Nanobody substitutions at the surface of ZapA

The target is ZapA, a bacterial cell division protein, and the binder is a nanobody of 117 residues. Every structure and outcome here is a computed prediction that has not been tested by experiment.

Target sequence: MEQQSIHITIAERVYPLRIAAQDEEKIRAAAKLINEKVDLYRKKYSNRDIQDALSMALLQFVIRLLEAEKREESSQIIADLKSLDHLLEEYIENNIA

Starting nanobody: QVQLQESGGGLVQPGGSLRLSCAASGSITIIDEMGWYRQAPGKQREPVAISNIYGNTYYAEPVKGRFTISRDNAQNKVYLQMNSLKPEDTAVYYCWLLLSDTVKGSWGQGTQVTVSS

The predicted pose of the binder on its target:
């Protein structure tokens, strides 16, 4: 993969990065989401420093990640149950007549 | 759409100075980051100096102490003061910016800086 050197801003600081070129837009989008949450937290709680805001943003994103992982597990279980239910309905229909 | 216009490049002797300017025009919202990349012959383009909307800066190690970035936010301009120039600073210098509402930066066409005796 082609590599490139870029920079991003997270919580007001500029960070140099070396990344796969195909990831640039995704990485910049992630930085903007982090900064949006940091800004919202600091506006809501005016006496919090930026490290506290960054920690709260991180907590919020990790909770959302854990919730998303749980929904995917449940979706797979539901899909398996629907497949089983369909097989049972076919079995009943074919063997009760 | 954003257009970037660089100026101030040229030929200079080692130890000399140049000042690059870049003006942004077009559909400009809020500029989150603005600055300069460079590309030397046979090398990849790399960041040189970047300033963000908070006034924090990044400088590549080879240019620290010699280059100074500044922004004029009212006029959407960025400048690069290059002092104590060395032959290894020879490159095409590109202006770059990132708007707050985008994830793709905008590039200038580049200006040649040549440091030679």
């Amino acid at each position: 993969m082609e590599q490139q050197s870029i920079h991003i801003t997270i919580a007001e600081r500029v960070y140099p990065l070396r990344i796969a070129a195909q990831d640039e837009e995704k990485i910049r989008a992630a930085a903007k989401l982090i900064n949006e949450k940091v800004d919202l937290y600091r506006k809501k709680y005016s006496n919090r420093d930026i490290q506290d805001a960054l920690s709260m943003a991180l907590l919020q994103f990790v909770i959302r990640l854990l919730e998303a992982e749980k929904r995917e597990e449940s979706s797979q279980i539901i899909a398996d149950l629907k497949s089983l239910d369909h097989l049972l309905e076919e079995y009943i229909e074919n063997n009760i007549a | 759409q954003v257009q970037l216009q660089e100026s101030g490049g040229g030929l200079v002797q080692p130890g000399g100075s140049l000042r690059l300017s870049c003006a942004a025009s077009g559909s400009i919202t809020i500029i989150d980051e603005m600055g300069w990349y460079r590309q030397a012959p046979g090398k990849q383009r790399e960041p040189v100096a970047i300033s963000n909307i908070y006034g924090n800066t990044y400088y590549a190690e080879p240019v620290k102490g010699r280059f100074t970035i500044s922004r004029d936010n009212a006029q959407n301009k960025v400048y690069l003061q290059m002092n104590s120039l060395k032959p290894e600073d020879t490159a095409v210098y590109y202006c770059w910016l990132l708007l707050s509402d985008t994830v793709k930066g905008s590039w200038g066409q580049g200006t040649q800086v040549t440091v030679s005796s």

Residues are numbered sequentially along each chain, rather than by an antibody scheme. The starting design sits across the target's N-terminal strands and a neighbouring helix. On the strand side, the binder's Glu33 in CDR1 hydrogen-bonds to the target's His7 and Thr9, while CDR2 covers the target's Thr9, Glu12, Val14 and Pro16. The binder's framework joins in through Tyr37, Gln44 and Pro47.

On the helix side, CDR3 lies against the target's Glu25, Arg28, Ala29 and Lys32. That lysine hydrogen-bonds to the CDR3 backbone and forms a salt bridge with the binder's Asp32. Each candidate is made from the baseline, the best design so far, and compared with it.

1. With D32E and Y54G, the candidate is expected to be a weaker binder. In the baseline, the binder's Asp32 pairs with the target's Lys32, and Tyr54 in CDR2 rests on the target's Thr9 and Glu12. Glutamate keeps the charge but lengthens its reach, while glycine removes the ring altogether. The candidate has no reliable placement, and either substitution could be responsible. Neither is kept.

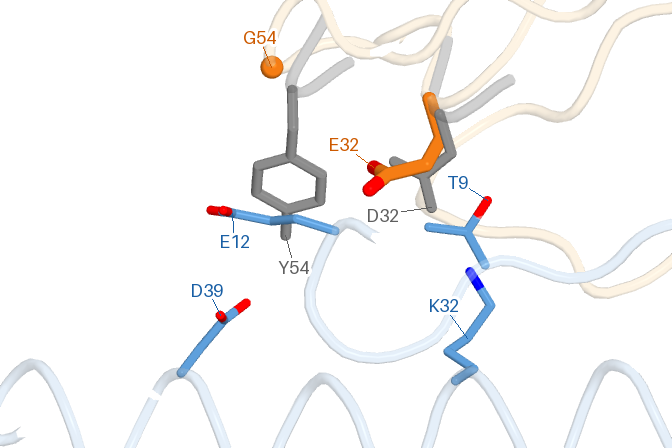
Y54G and D32E near the target's Thr9, Glu12, Lys32 and Asp39, with old side chains in gray, new ones in orange and target residues in blue. Dashes in these pictures mark polar contacts in a single prediction; the text follows the consensus of the predictions, so the two can differ.

2. The next candidate combines Y54I, L98F, L99S and K104V, and predicted affinity decreases sharply. Besides replacing the CDR2 ring, it alters CDR3 where Leu98 leans on the target's Arg28 and Lys32, the Leu99 backbone bonds to that lysine, and Lys104 pairs with the target's Glu25. No dependable pose emerges. With both sides of the interface changed, the cause cannot be located, and the baseline stands.

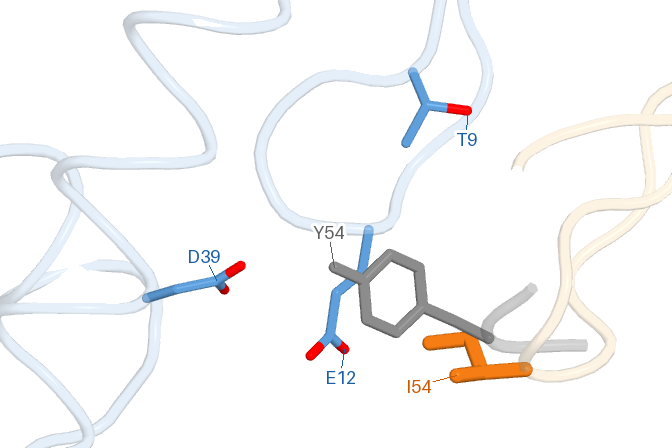
Y54I laid onto the baseline pose, with the target's Thr9, Glu12 and Asp39.

3. I50V leaves predicted affinity about the same. The binder's Ile50 in CDR2 sits against the target's His7, and valine does likewise. Both are branched and hydrophobic, so the extra carbon of isoleucine appears to matter little. A tie does not replace the baseline, and Ile50 stays.

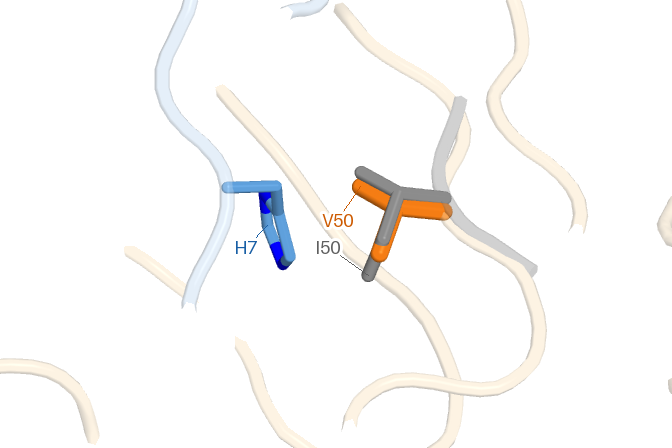
I50V beside the target's His7.

4. S100D brings a large predicted loss. The binder's Ser100 in CDR3 bonds to the target's Lys32 through its backbone, and with aspartate the complex cannot be modelled with confidence. An acid near a lysine sounds attractive, but a backbone contact does not mean that the side chain points toward the partner. Aspartate may disturb the loop's shape, or crowd negative charge near the binder's Asp32. Serine is retained.

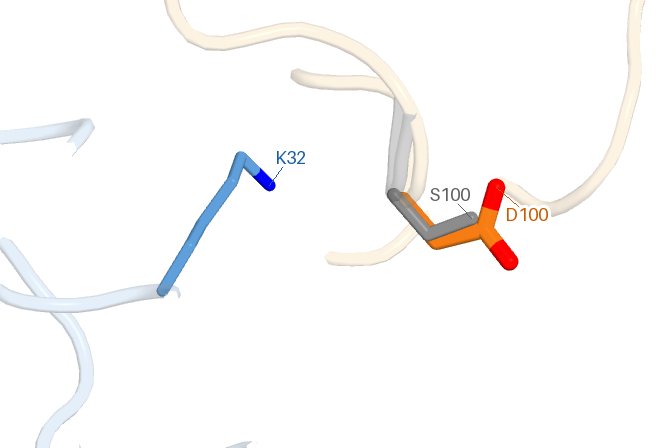
S100D laid onto the baseline pose, near the target's Lys32.

5. Making N56G and V103I together gives no appreciable change in predicted affinity. In CDR2, Asn56 hydrogen-bonds to the backbone of the target's Glu12, whereas glycine only grazes Glu12 and Val14. In CDR3, Ile103 keeps valine's contacts with the target's Glu25, Ala29 and Lys32 but not Arg28, from which the binder's Leu98 also withdraws. Both substitutions may be mild, or their effects may cancel. The baseline is unchanged.

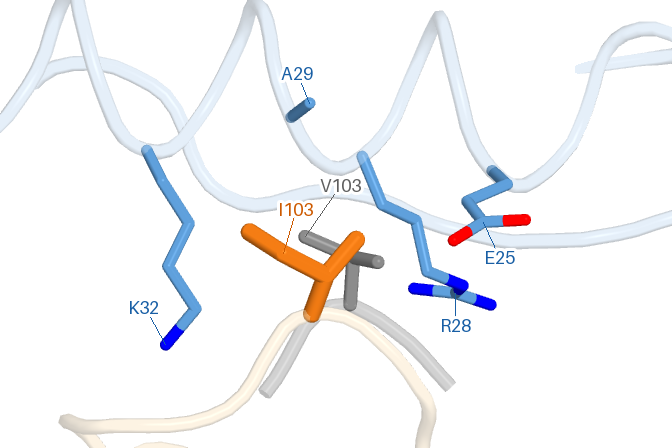
V103I with the target's Glu25, Arg28, Ala29 and Lys32.

6. The N52Y candidate is expected to be a much weaker binder. Asn52 in CDR2 hydrogen-bonds to the target's Thr9 and the backbone of its Glu12, while lying against its Val14. A compact amide can donate and accept hydrogen bonds in a tight space. Tyrosine probably neither fits there nor reproduces those bonds, and no convincing pose is found. Asn52 stays.

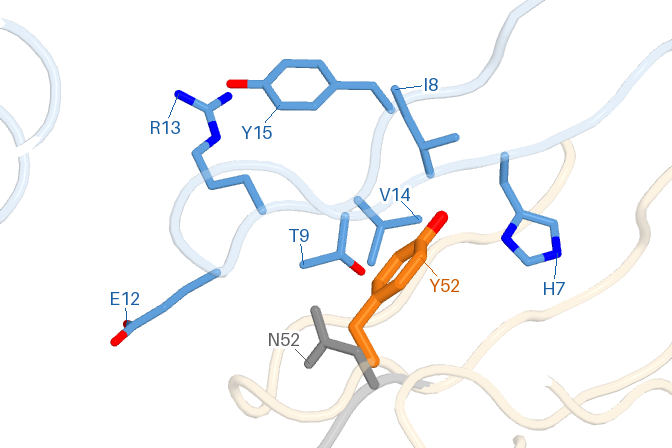
N52Y laid onto the baseline pose, with the target's stretch from His7 to Tyr15, including Thr9, Glu12 and Val14.

7. With K104N, predicted affinity increases. The binder's Lys104 in CDR3 forms a salt bridge with the target's Glu25, while asparagine only brushes Glu25 and Arg28. Elsewhere, the binder's Tyr37 gains packing against the target's Ile6 and a hydrogen bond to the backbone of its His7. Other contacts lapse: the binder's Glu33 with the target's Thr9 backbone, its Gln44 with the target's Arg18, and its Leu98 with the target's Arg28. The contacts alone do not explain the gain. Exposed salt bridges are often worth little, and removing a positive charge near the target's Arg28 may help. This candidate becomes the baseline.

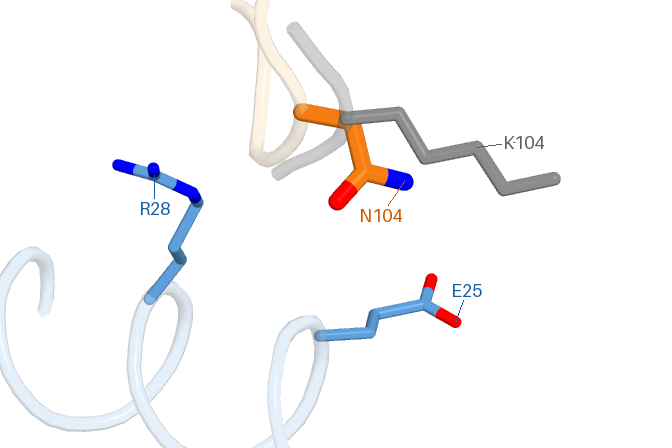
K104N near the target's Glu25 and Arg28.

8. Predicted affinity holds roughly level with T102E. Both threonine and glutamate at this CDR3 position bond to the target's Lys32 through the backbone, although the binder's Leu99 loses its own bond to that lysine. The new acid forms no salt bridge, which suggests that its side chain contributes little. The baseline keeps Thr102.

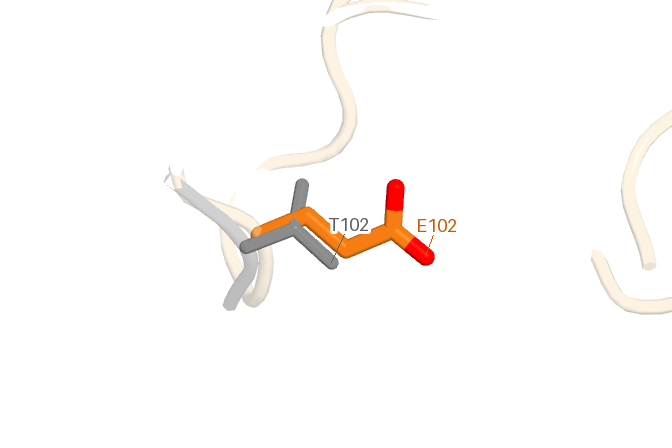
T102E, with no target residue close enough to be drawn.

9. L98F produces a steep predicted loss. In the current baseline, Leu98 in CDR3 makes only glancing contact with the target's Lys32, yet phenylalanine leaves the nanobody without a reliable pose. Light contact need not mean spare room: a rigid ring may crowd the interface or reshape CDR3. The substitution is dropped.

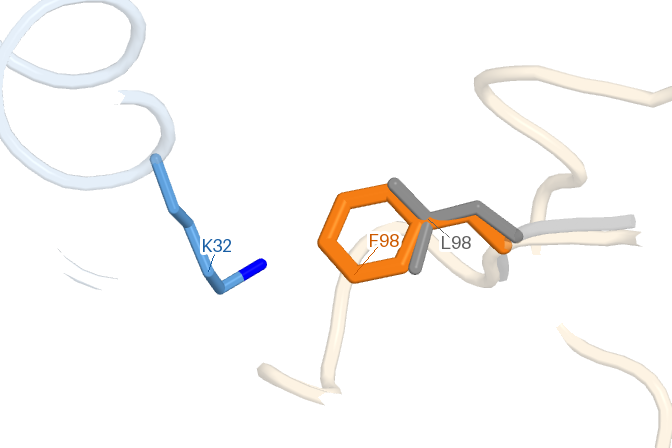
L98F beside the target's Lys32.

10. For N56E with L98I, the expectation is a far weaker binder. Glutamate replaces the CDR2 amide that bonds to the backbone of the target's Glu12, and might be repelled by that residue's side chain. Isoleucine adds branching next to the CDR3 backbone, where leucine just reaches the target's Lys32. The placement is too uncertain to distinguish these explanations, and neither substitution goes forward.

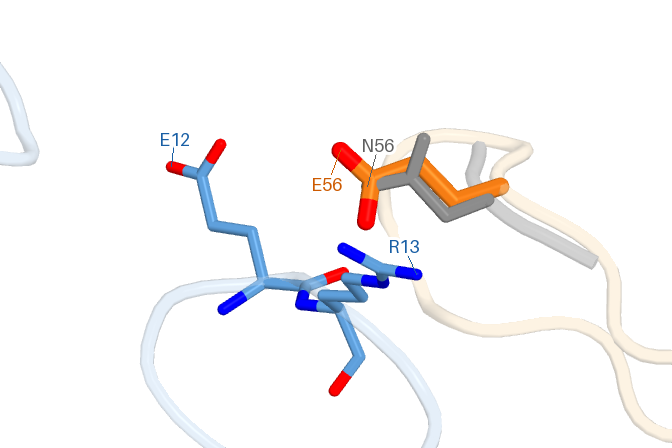
N56E laid onto the baseline pose, near the target's Glu12 and Arg13.

11. N56G, this time alone, is neither a predicted gain nor a predicted loss. As in candidate 5, the binder gives up its hydrogen bond to the backbone of the target's Glu12, and glycine makes only faint contact with Glu12 and Val14. That bond therefore seems dispensable, and its removal is unlikely to explain candidate 10. Asn56 remains in the baseline.

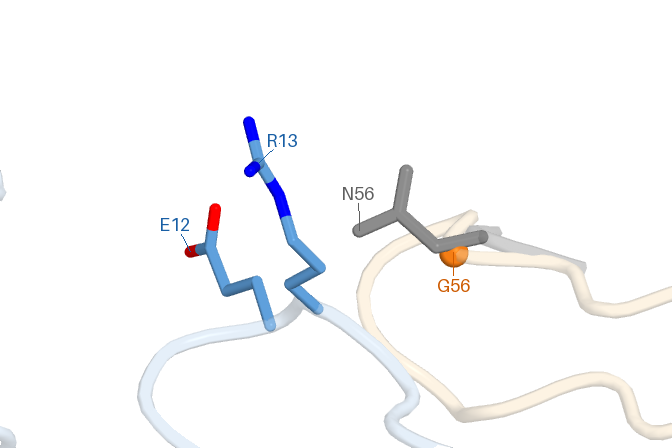
N56G near the target's Glu12 and Arg13.

12. Predicted affinity decreases steeply with E33F. The binder's Glu33 in CDR1 hydrogen-bonds to the target's His7 and Thr9. Phenylalanine cannot replace those bonds and brings bulk to a polar spot, which plausibly explains why no credible complex is obtained. Glu33 is retained.

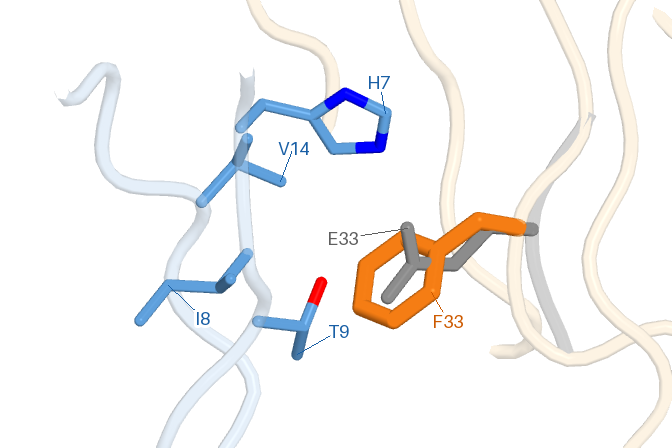
E33F laid onto the baseline pose, with the target's His7, Ile8, Thr9 and Val14.

13. Pairing E33N with Y54N results in a large predicted loss. The binder's position 33 stays polar but loses the charge it presents to the target's His7 and Thr9, and position 54 loses the ring that rests on the target's Glu12. Without a trustworthy pose or separate tests, we cannot say whether asparagine alone would serve at either place. The baseline stands.

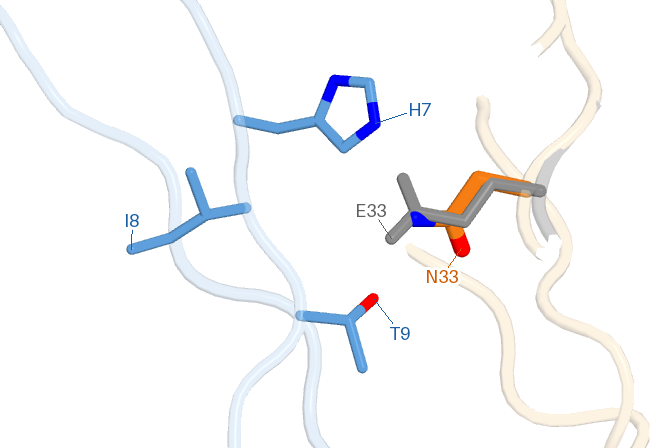
E33N laid onto the baseline pose, with the target's His7, Ile8 and Thr9.

14. A candidate carrying L99W, S100D, T102D and V103W is expected to be a much weaker binder. In the baseline's CDR3, the Leu99 and Thr102 backbones bond to the target's Lys32, Ser100 skims it, and Val103 nestles against the target's Arg28 and Ala29. The altered nanobody finds no clear placement. S100D is damaging alone in candidate 4 and may suffice here, so the cost of the tryptophans or Asp102 is unknown. None is kept.

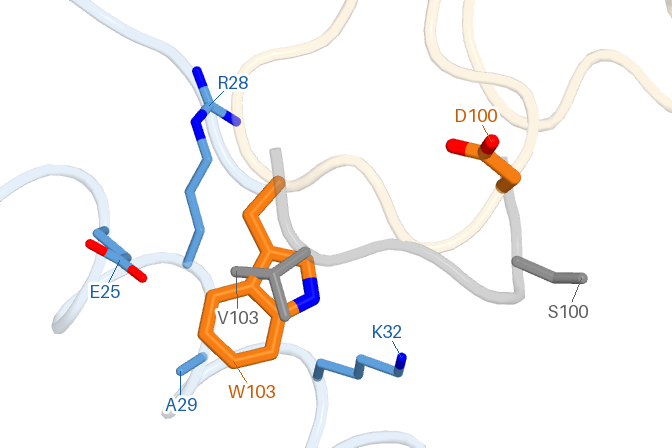
V103W and S100D with the target's Glu25, Arg28, Ala29 and Lys32.

15. T29S, I30R, E33D and T102E together yield a predicted gain. The binder's CDR1 positions 29 and 30 have no persistent target contact before or after. Its Asp33 preserves the hydrogen bonds to the target's His7 and Thr9 with a shorter acid, while its Glu102 now only grazes the target's Lys32. The binder's Gln44 regains its bond to the target's Arg18, but its Asp32 and Leu99 lose their links to Lys32. Since T102E alone changes little, the CDR1 substitutions are the likelier source, though none can be singled out. All four enter the baseline.

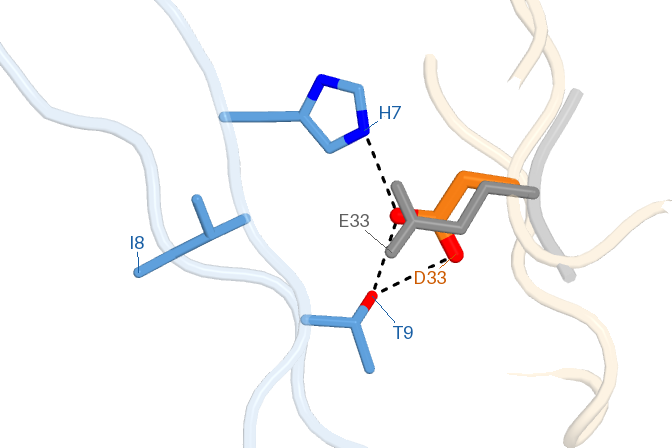
E33D with the target's His7, Ile8 and Thr9.

16. With Y54I alone, predicted affinity decreases greatly. The binder's Tyr54 in CDR2 lies against the target's Thr9 and Glu12, and isoleucine gives no secure pose. Hydrophobicity is evidently insufficient: the site probably needs the flat ring, its hydroxyl or both. This fits the predicted losses in candidates 1, 2 and 13, which also remove the tyrosine. Tyr54 stays.

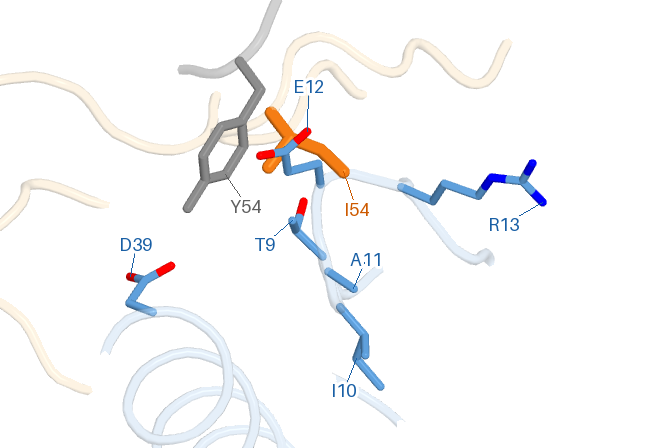
Y54I laid onto the baseline pose, with the target's residues from Thr9 to Arg13 and its Asp39.

17. The candidate with I53S and L98N is expected to be a stronger binder. Position 53 in CDR2 has no lasting target contact with either residue. In CDR3, Leu98 has none in this baseline, while Asn98 lightly meets the target's Lys32. The main differences lie elsewhere: the binder's Asp32 recovers its salt bridge with the target's Lys32, its Asn52 packs against the target's Thr9, and its Tyr54 hydrogen-bonds to the target's Asp39. Smaller polar side chains may let the loops settle more closely, although neither substitution is isolated. Both are carried forward.

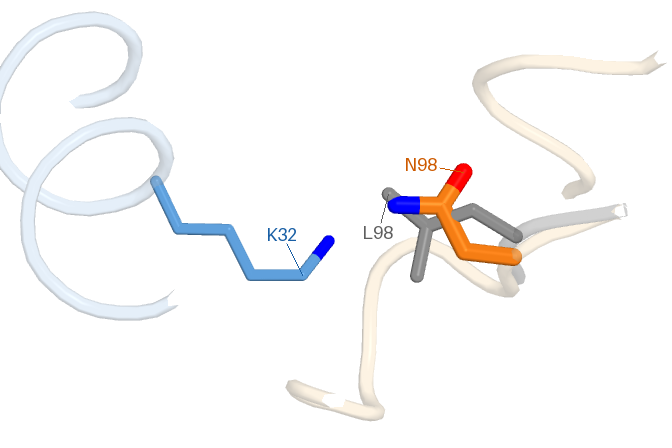
L98N beside the target's Lys32.

Candidate 17 is the best design overall, carrying T29S, I30R, E33D, I53S, L98N, T102E and K104N. It is expected to be a much stronger binder than the starting design, although its interface is modelled with only moderate confidence.

Final nanobody: QVQLQESGGGLVQPGGSLRLSCAASGSISRIDDMGWYRQAPGKQREPVAISNSYGNTYYAEPVKGRFTISRDNAQNKVYLQMNSLKPEDTAVYYCWLNLSDEVNGSWGQGTQVTVSS

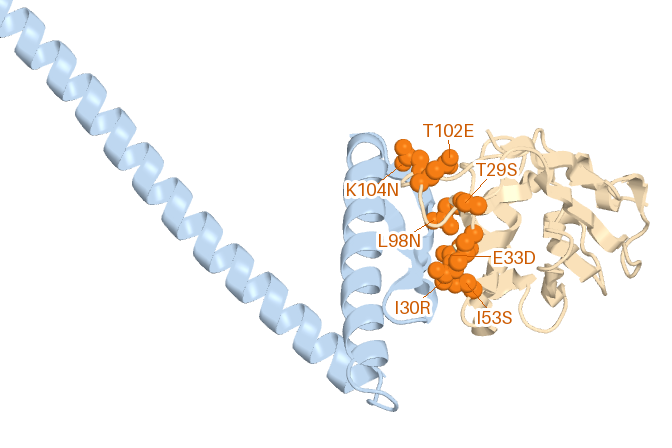
The whole final complex, with the target in pale blue, the binder in pale orange and side chains that differ from the start as orange spheres.

Against ZapA, the predictions favor a closely fitted polar patch around the target's His7, Thr9 and Glu12. The binder supplies it with an acid at 33, a compact amide at 52 and a tyrosine at 54, which can also reach the target's Asp39. Isoleucine or valine serves at the binder's position 50, and the side chain at 56 appears optional. The binder's Tyr37, Gln44, Pro47, Tyr58 and Trp96 complete the interface, but they are never varied, so their preferences remain unknown.

Along the helix, the favored design meets the target's Lys32 with the binder's Asp32 and the CDR3 backbone at 99 and 102. It has a small hydrophobic residue at 103, asparagine at 98 and asparagine in place of lysine at 104, so the salt bridge to the target's Glu25 appears unnecessary. The predictions argue against bulky aromatics at the binder's positions 33, 52 and 98, aspartate at 100, and giving up the tyrosine at 54.